# An antibody Fv against an Aeromonas DUF3862 protein

Let's begin with the surface the antibody covered: a stretch of strands and connecting loops on a DUF3862 domain-containing protein from Aeromonas, where greasy side chains lay among charged ones. Every structure and binding outcome I'll describe was computed, not measured.

The target: MKQIMIGALVALLLTGCSKLNRDNYDKLKMGMTYAQASEILGKAERCDDALGTTSCVWGGEGKNIKIRFIADKATFFSSEGIN

The starting Fv: VH: QVQLQESGPGLVKPSETLSLTCTVSGGSISSSLYAWGWIRQPPGKGLEWIGSISSSGTTYYNPSLKSRVTISVDTSKNQFSLKMNSMTAADTAVYYCARTSFTTPSSFDDPVTPYSDYWGQGTLVTVSS VL: QSALTQPPSVSGAPGQRVAISCTGSSADSGGIHVVHWYQQLPRTAPKLLIYGNDKRASGVPDRFSGSQSGTSASLVITGLQPEDEADYFCQSVDYIRKTLVFGTGTKVTVL

Here is the predicted structure of the unmutated complex.
Amino acid sequence: MKQIMIGALVALLLTGCSKLNRDNYDKLKMGMTYAQASEILGKAERCDDALGTTSCVWGGEGKNIKIRFIADKATFFSSEGIN
Amino acid sequence: QVQLQESGPGLVKPSETLSLTCTVSGGSISSSLYAWGWIRQPPGKGLEWIGSISSSGTTYYNPSLKSRVTISVDTSKNQFSLKMNSMTAADTAVYYCARTSFTTPSSFDDPVTPYSDYWGQGTLVTVSS
Amino acid sequence: QSALTQPPSVSGAPGQRVAISCTGSSADSGGIHVVHWYQQLPRTAPKLLIYGNDKRASGVPDRFSGSQSGTSASLVITGLQPEDEADYFCQSVDYIRKTLVFGTGTKVTVL
Repeated sequence: MKQIMIGALVALLLTGCSKLNRDNYDKLKMGMTYAQASEILGKAERCDDALGTTSCVWGGEGKNIKIRFIADKATFFSSEGIN
Repeated sequence: QVQLQESGPGLVKPSETLSLTCTVSGGSISSSLYAWGWIRQPPGKGLEWIGSISSSGTTYYNPSLKSRVTISVDTSKNQFSLKMNSMTAADTAVYYCARTSFTTPSSFDDPVTPYSDYWGQGTLVTVSS
Repeated sequence: QSALTQPPSVSGAPGQRVAISCTGSSADSGGIHVVHWYQQLPRTAPKLLIYGNDKRASGVPDRFSGSQSGTSASLVITGLQPEDEADYFCQSVDYIRKTLVFGTGTKVTVL
């Protein structure tokens, strides 16, 4: 019971990092909403809103995917450290 | 082909609330590429941005006016609206509605800068007792 | 919040070149990175003229051009024509205060 739960907890903690990969990055399309992008990448680490734009980051230093949404639609994508 | 037209009262008493509506034709207010804005111009003076709203209802306001401004959208009527409380003589102006477009960034850190690509004809609102 | 500073007026004869400056203050230290320009003919609504510093809106003649450098932007009209007599406004963004800011406006007179 404890070992199974510990293994499941470790797997859950690792699933966030495993979503930042080339296959998932290649699924991202111009015009996606945040909700659609989140179905692929999970919840963004942070998002900043300004004057009709939203800039969101998944991951952190050295390994990340960044999406900029303009009027609620994905317009710009970048990645770092994604294979 | 997109056209915007303001409607609402031309005369408002001091301390009362201004209520204006902008009707969009020749295009859908639900378009994901645009936001919808209000700008005003006192007679013989310059332009002041009031605020904007996305088709999903997210609002952005000029900080100097934010405490008395509400912008809303009604996608079923293809309209968006401005309410401004506590009107004074200083609020006498031509009020314009406008479609807000955005520059395209070349990198994640490039600034995205809103601009107004189509404007309504404007409606004069006079604040007088 | 600072407005963008423009000369109150400029004038030129038909065929001449006029330029309108648009300057941010150091208090704006977010800078003028991207500037848009609007033309307002007498008793009409403003019309988009230049966006993204130097891109002409649809239907705008190529005698209108824009540029940006440092804390300043410029609108240039070459081959000035009588129909160019109007008010011109620059517009940018104050990213610190998260607001749109317009210039003070310039009246162009054709002599």

Numbering is sequential along each chain, rather than by an antibody scheme. At the start, heavy-chain CDR-H3 lay across target R68, I70 and F76, and CDR-H2 hydrogen-bonded to target D72. Both antibody chains gathered around target L51. Each mutant was compared with the template, meaning the best design up to that point.

## Heavy-chain Y60V and F108V

Heavy-chain Y60V with F108V was predicted to bind more weakly. Y60 had rested on target L51 and G52, while F108 had covered target S55, K66, I67, R68 and F76. The mutant could not be placed reliably. Valine probably lacked the reach of a ring, although either mutation could have been responsible.

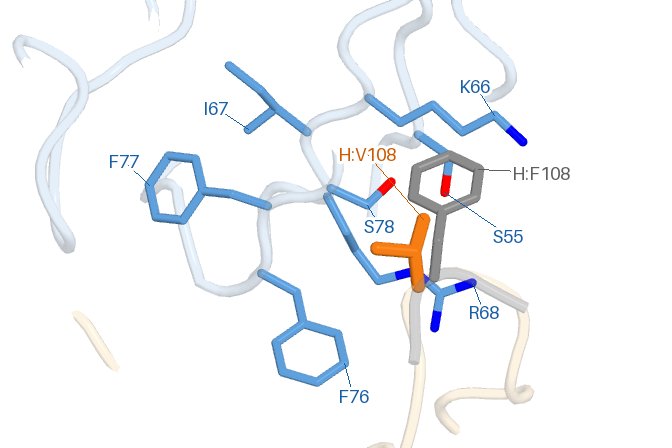
Heavy-chain F108V near target K66, R68 and F76, with the old side chain gray, the new one orange and the target blue. Each close-up shows one of several predicted models, with close polar atoms joined by dashes; the text counts only contacts that most of the models share.

## Heavy-chain L33T

Heavy-chain L33T was predicted to be neutral. Leucine and the smaller, polar threonine both only grazed target A71, so there was apparently little to lose.

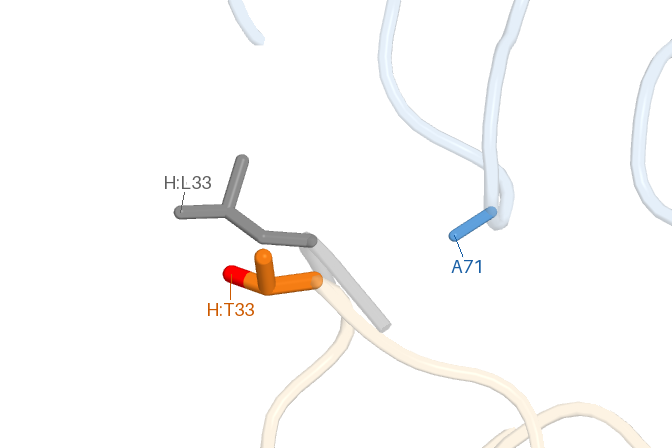
Heavy-chain L33T beside target A71.

## Heavy-chain F102L and S107G

Computed binding went down with heavy-chain F102L and S107G. F102 had packed against target G52, T53 and I70, whereas S107 had just brushed target R68 and F76. No dependable pose emerged. Losing the flat ring may have mattered, but glycine could also have loosened the loop.

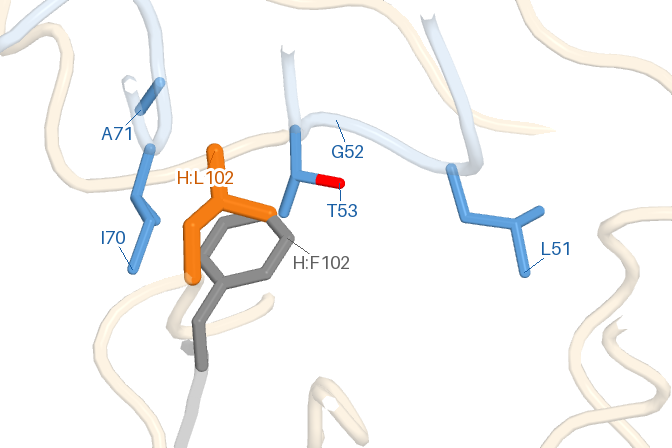
Heavy-chain F102L, laid onto the earlier pose, near target G52, T53 and I70.

## Heavy-chain S32L and S107M

Heavy-chain S32L with S107M left predicted binding about the same. Leucine lay against target K73, as serine had, and methionine merely skimmed target R68. The added hydrophobic bulk found no new partner.

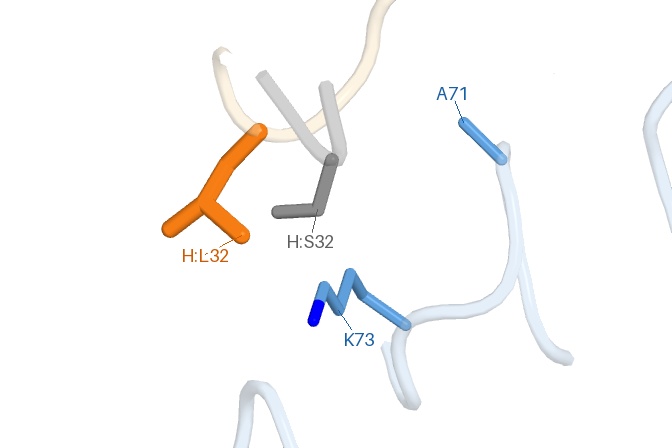
Heavy-chain S32L near target A71 and K73.

## Heavy-chain F108T

Heavy-chain F108T was a poorer predicted binder, and its position on the target was uncertain. This time the mutation stood alone, so we can blame it. A short, polar side chain presumably could not replace a ring spread over target F76 and the long stems of K66 and R68.

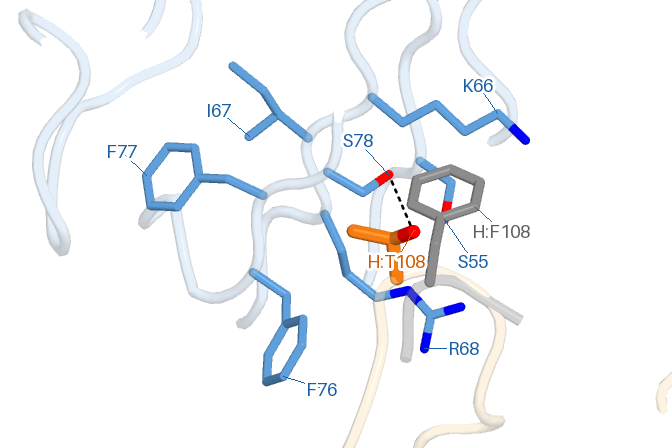
Heavy-chain F108T near target K66, R68 and F76.

## Heavy-chain F108W

Heavy-chain F108W was predicted to bind more tightly, and it became the template. Tryptophan kept phenylalanine's partners, including the backbone hydrogen bond to target R68, and its broader ring may have covered them more fully. Farther away, light-chain K98 gained a salt bridge to target D48 and packing against target A50.

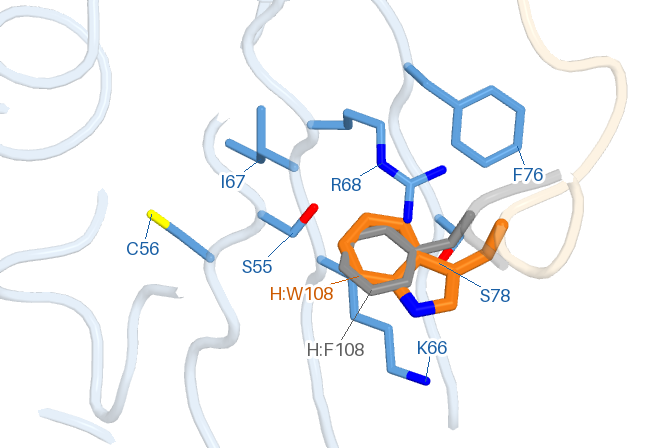
Heavy-chain F108W among target S55, K66, I67, R68 and F76.

## Heavy-chain Y60V and F102H

Predicted binding was weaker with heavy-chain Y60V and F102H. Y60 had been touching target A50, L51 and G52, and F102 target G52, T53 and I70, but the mutant had no trustworthy pose. One ring was gone and the other was smaller and more polar, and either change might have suited this largely nonpolar patch poorly.

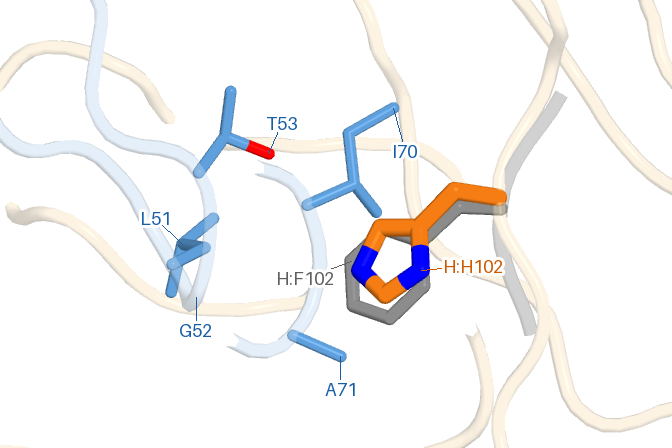
Heavy-chain F102H near target G52, T53 and I70.

## Heavy-chain S32G and P111I

Computed binding went up with heavy-chain S32G and P111I, and both were carried forward. Where serine had packed on target K73, glycine made a backbone hydrogen bond to it. Heavy-chain L33 now settled against target K73 and T75, and heavy-chain T58 hydrogen-bonded to target D72, although light-chain K98 left target A50.

Position 111 had no lasting target contact before or after. Glycine may have let CDR-H1 sit closer, or losing proline may have relaxed CDR-H3; we cannot divide the credit.

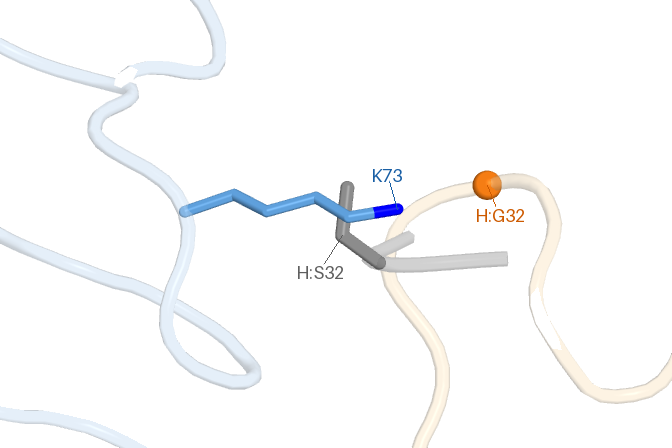
Heavy-chain S32G beside target K73, with the old binder laid onto the new pose.

## Heavy-chain F102Y and P105T

Heavy-chain F102Y with P105T made little difference to computed binding. Tyrosine kept the packing on target G52, T53 and I70, suggesting room for a hydroxyl if the ring remained. Threonine only brushed target R68 and F76, where proline had packed on F76, and heavy-chain W108 picked up target V57.

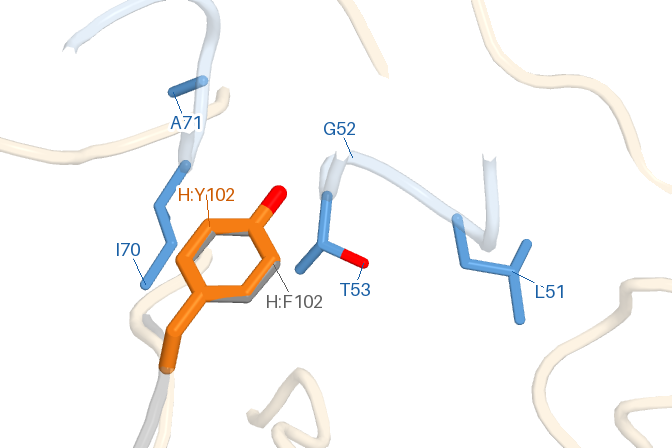
Heavy-chain F102Y near target G52, T53 and I70.

## Heavy-chain S31Q and light-chain T99I

Heavy-chain S31Q with light-chain T99I was predicted to be neutral. Glutamine lost serine's faint touch on target K73, and isoleucine, like threonine, hardly reached target L51. Both positions seemed peripheral.

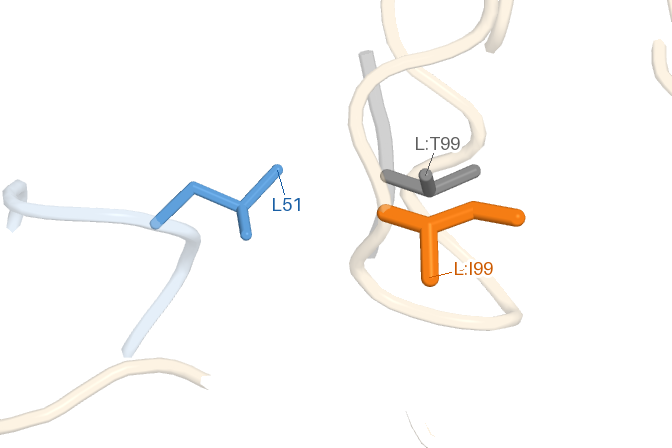
Light-chain T99I beside target L51.

## Heavy-chain W108F and light-chain Y95L

Predicted binding held level with heavy-chain W108F and light-chain Y95L. Phenylalanine retained tryptophan's contacts and added target V57, while leucine gave up tyrosine's marginal contact with target A50. Notice that tryptophan's earlier advantage did not show in this combination, so having a large ring at 108 probably mattered more than which ring. The template kept W108.

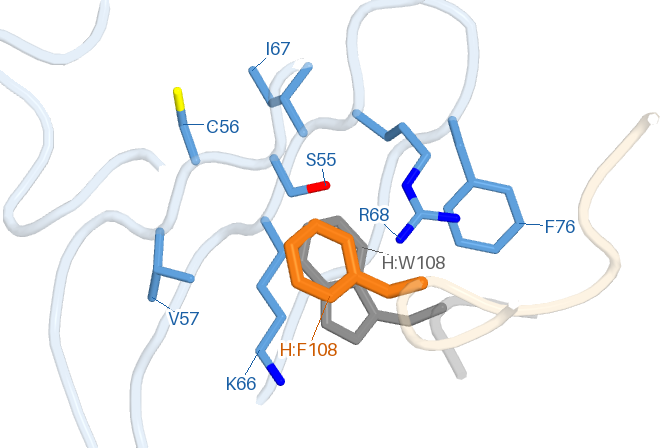
Heavy-chain W108F among target V57, K66, R68 and F76.

## Heavy-chain Y60F and P105I

Heavy-chain Y60F with P105I was a better predicted binder and took over as the template. Phenylalanine sat on target L51 and G52 just as tyrosine had. Isoleucine kept proline's contact with target F76 and extended to target R68. That added hydrophobic packing was a plausible explanation, but neither mutation was tested alone.

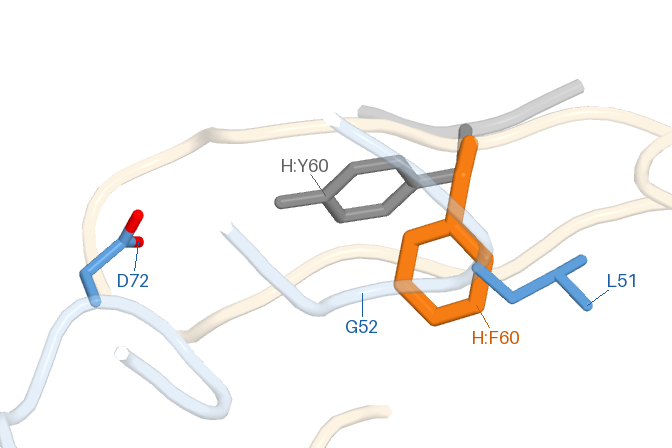
Heavy-chain Y60F near target L51, G52 and D72.

## Heavy-chain S31A and light-chain Y95F

With heavy-chain S31A and light-chain Y95F, computed binding hardly moved. Alanine made a glancing contact with target K73. In this template Y95 had packed on target A50 and L51, and phenylalanine did not sustain that, so this packing appeared dispensable.

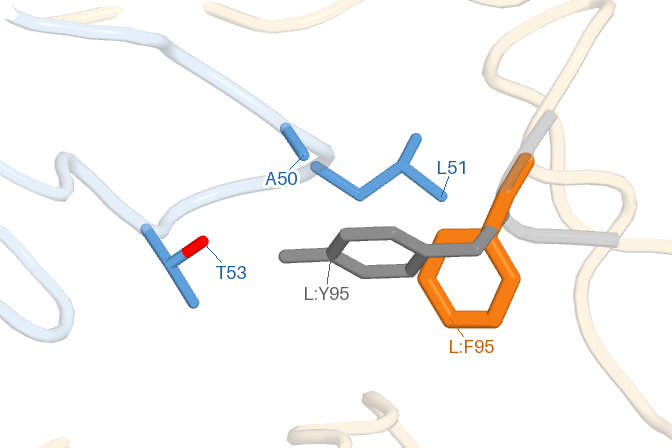
Light-chain Y95F near target A50, L51 and T53.

## Light-chain T99D

Light-chain T99D left predicted binding essentially unchanged. Aspartate, like threonine, only skirted target L51, and its charge could presumably stay in water.

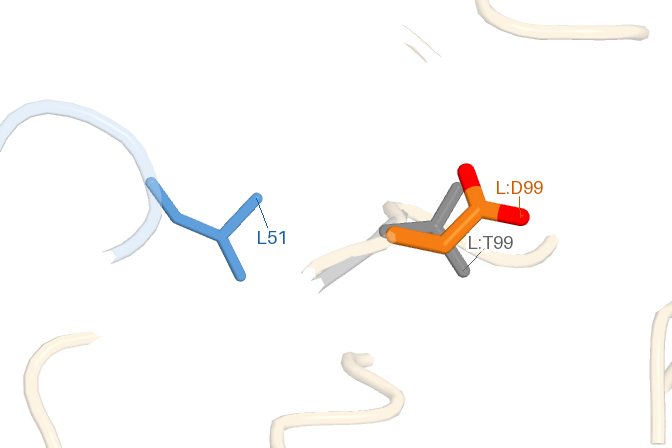
Light-chain T99D beside target L51.

## Heavy-chain G32Y and F60Y

Heavy-chain G32Y with F60Y was predicted to bind far more weakly. Y32 packed on target G31, K73 and T75, but glycine's backbone hydrogen bond to K73 disappeared, as did heavy-chain L33's packing there. Heavy-chain V112 traded target I70 for R68, while position 60 kept its partners.

Leucine had been tolerated at 32 in an earlier template, but the larger, rigid ring may have pushed the binder out of place.

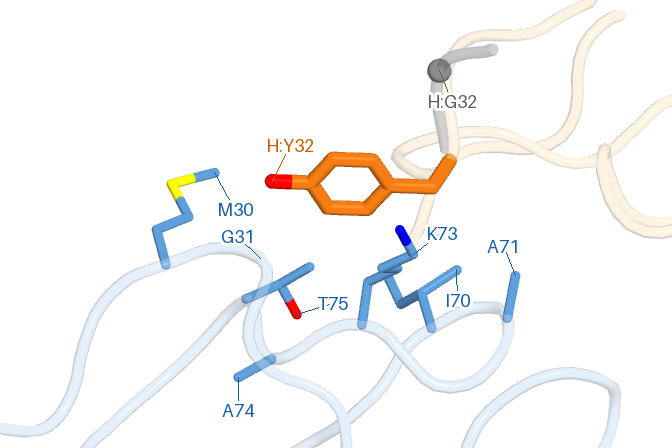
Heavy-chain G32Y near target G31, K73 and T75.

## Heavy-chain A35L and F60Y

Heavy-chain A35L with F60Y was an equally good predicted binder, or nearly so, and the template stayed. Leucine reached target A71, which alanine had not, but heavy-chain S54 lost its packing there. Y60 again rested on target L51 and G52. Its tolerance here pointed to G32Y as the likelier cause of the previous drop.

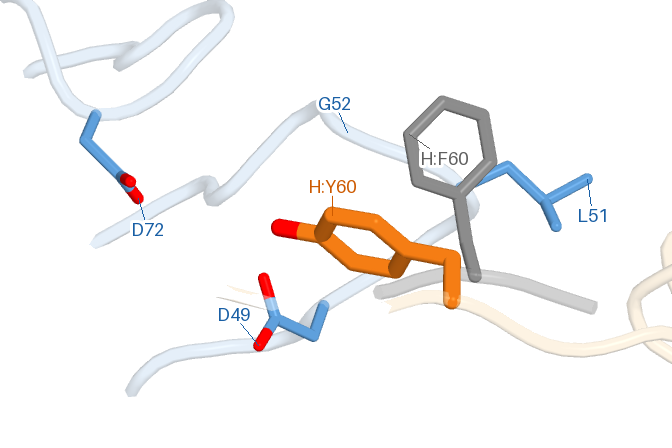
Heavy-chain F60Y near target L51, G52 and D72.

## Heavy-chain S56P and D110R

Heavy-chain S56P with D110R was predicted to be deleterious. Proline touched target D72 but could not donate serine's hydrogen bond. Arginine preserved the backbone bond from position 110 to target R68, and heavy-chain W108 added target V57. The missing bond to D72 may have been the cost, or the added positive charge may have suited the region around target R68 poorly.

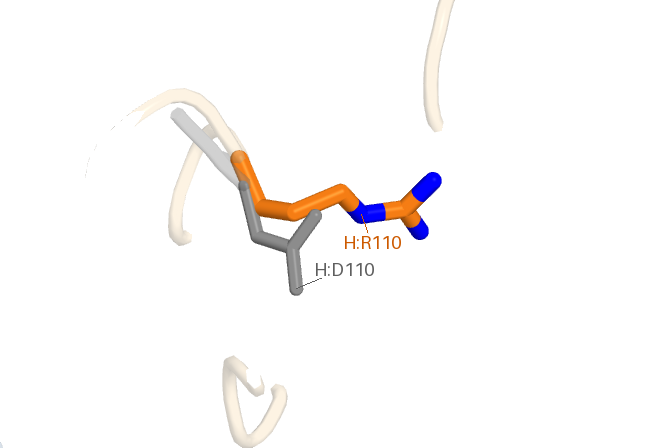
Heavy-chain D110R, with no target residue close enough to be drawn.

## Heavy-chain S106Y and P114I

Predicted binding was weaker with heavy-chain S106Y and P114I. Position 106 still only grazed target F76, and position 114 still packed on target L51. However, light-chain V93 and L100 both lost L51, and heavy-chain V112 lost target T53. Replacing proline perhaps reshaped the pocket around L51, though the tyrosine may have contributed.

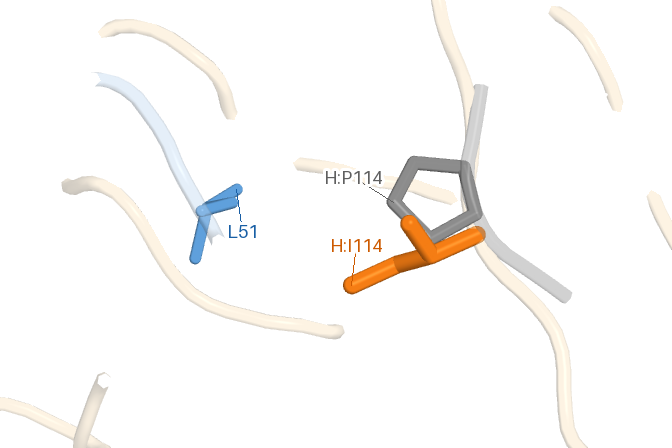
Heavy-chain P114I beside target L51.

## What this target wants from a binder

The best design overall carried heavy-chain S32G, Y60F, P105I, F108W and P111I, with the light chain unchanged. It was predicted to bind far more tightly than the start, although its modelled interface was only moderately confident.

Its sequence: VH: QVQLQESGPGLVKPSETLSLTCTVSGGSISSGLYAWGWIRQPPGKGLEWIGSISSSGTTFYNPSLKSRVTISVDTSKNQFSLKMNSMTAADTAVYYCARTSFTTISSWDDIVTPYSDYWGQGTLVTVSS VL: QSALTQPPSVSGAPGQRVAISCTGSSADSGGIHVVHWYQQLPRTAPKLLIYGNDKRASGVPDRFSGSQSGTSASLVITGLQPEDEADYFCQSVDYIRKTLVFGTGTKVTVL

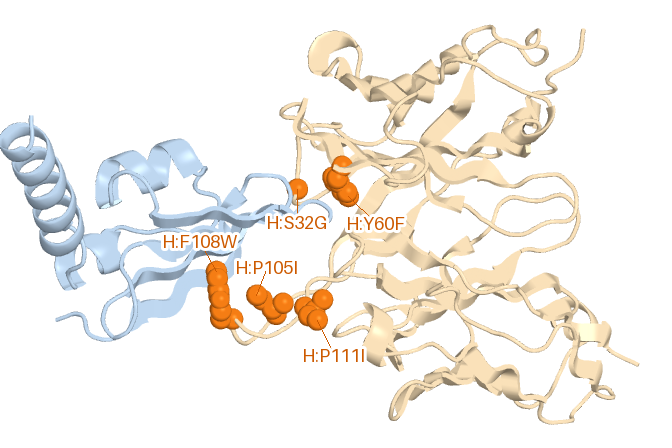
The final complex, with the target pale blue, the binder pale orange and side chains that differ from the start as orange spheres.

So what should we take away? The predictions favored a large aromatic at heavy-chain 108, tryptophan or phenylalanine, over target K66, R68 and F76, with a hydrophobic neighbor such as isoleucine at 105. They favored phenylalanine or tyrosine at heavy-chain 102, against target G52 and I70, and at heavy-chain 60, against target L51 and G52. The best model enclosed target L51 with heavy-chain W49, F60 and P114 and light-chain V93 and L100.

On the polar side, the predictions favored small hydroxyl side chains at heavy-chain 54, 56 and 58 for target D72, and glycine at heavy-chain 32 beside target K73. Heavy-chain 31 and light-chain 95 and 99 tolerated the changes tried.

The predictions argued against shrinking the three aromatics, putting tyrosine at heavy-chain 32, or disturbing the hydrogen bonds to target D72 and the pocket around target L51. Apart from the warning at 108, those cautions came from paired mutations, so they remain inferences.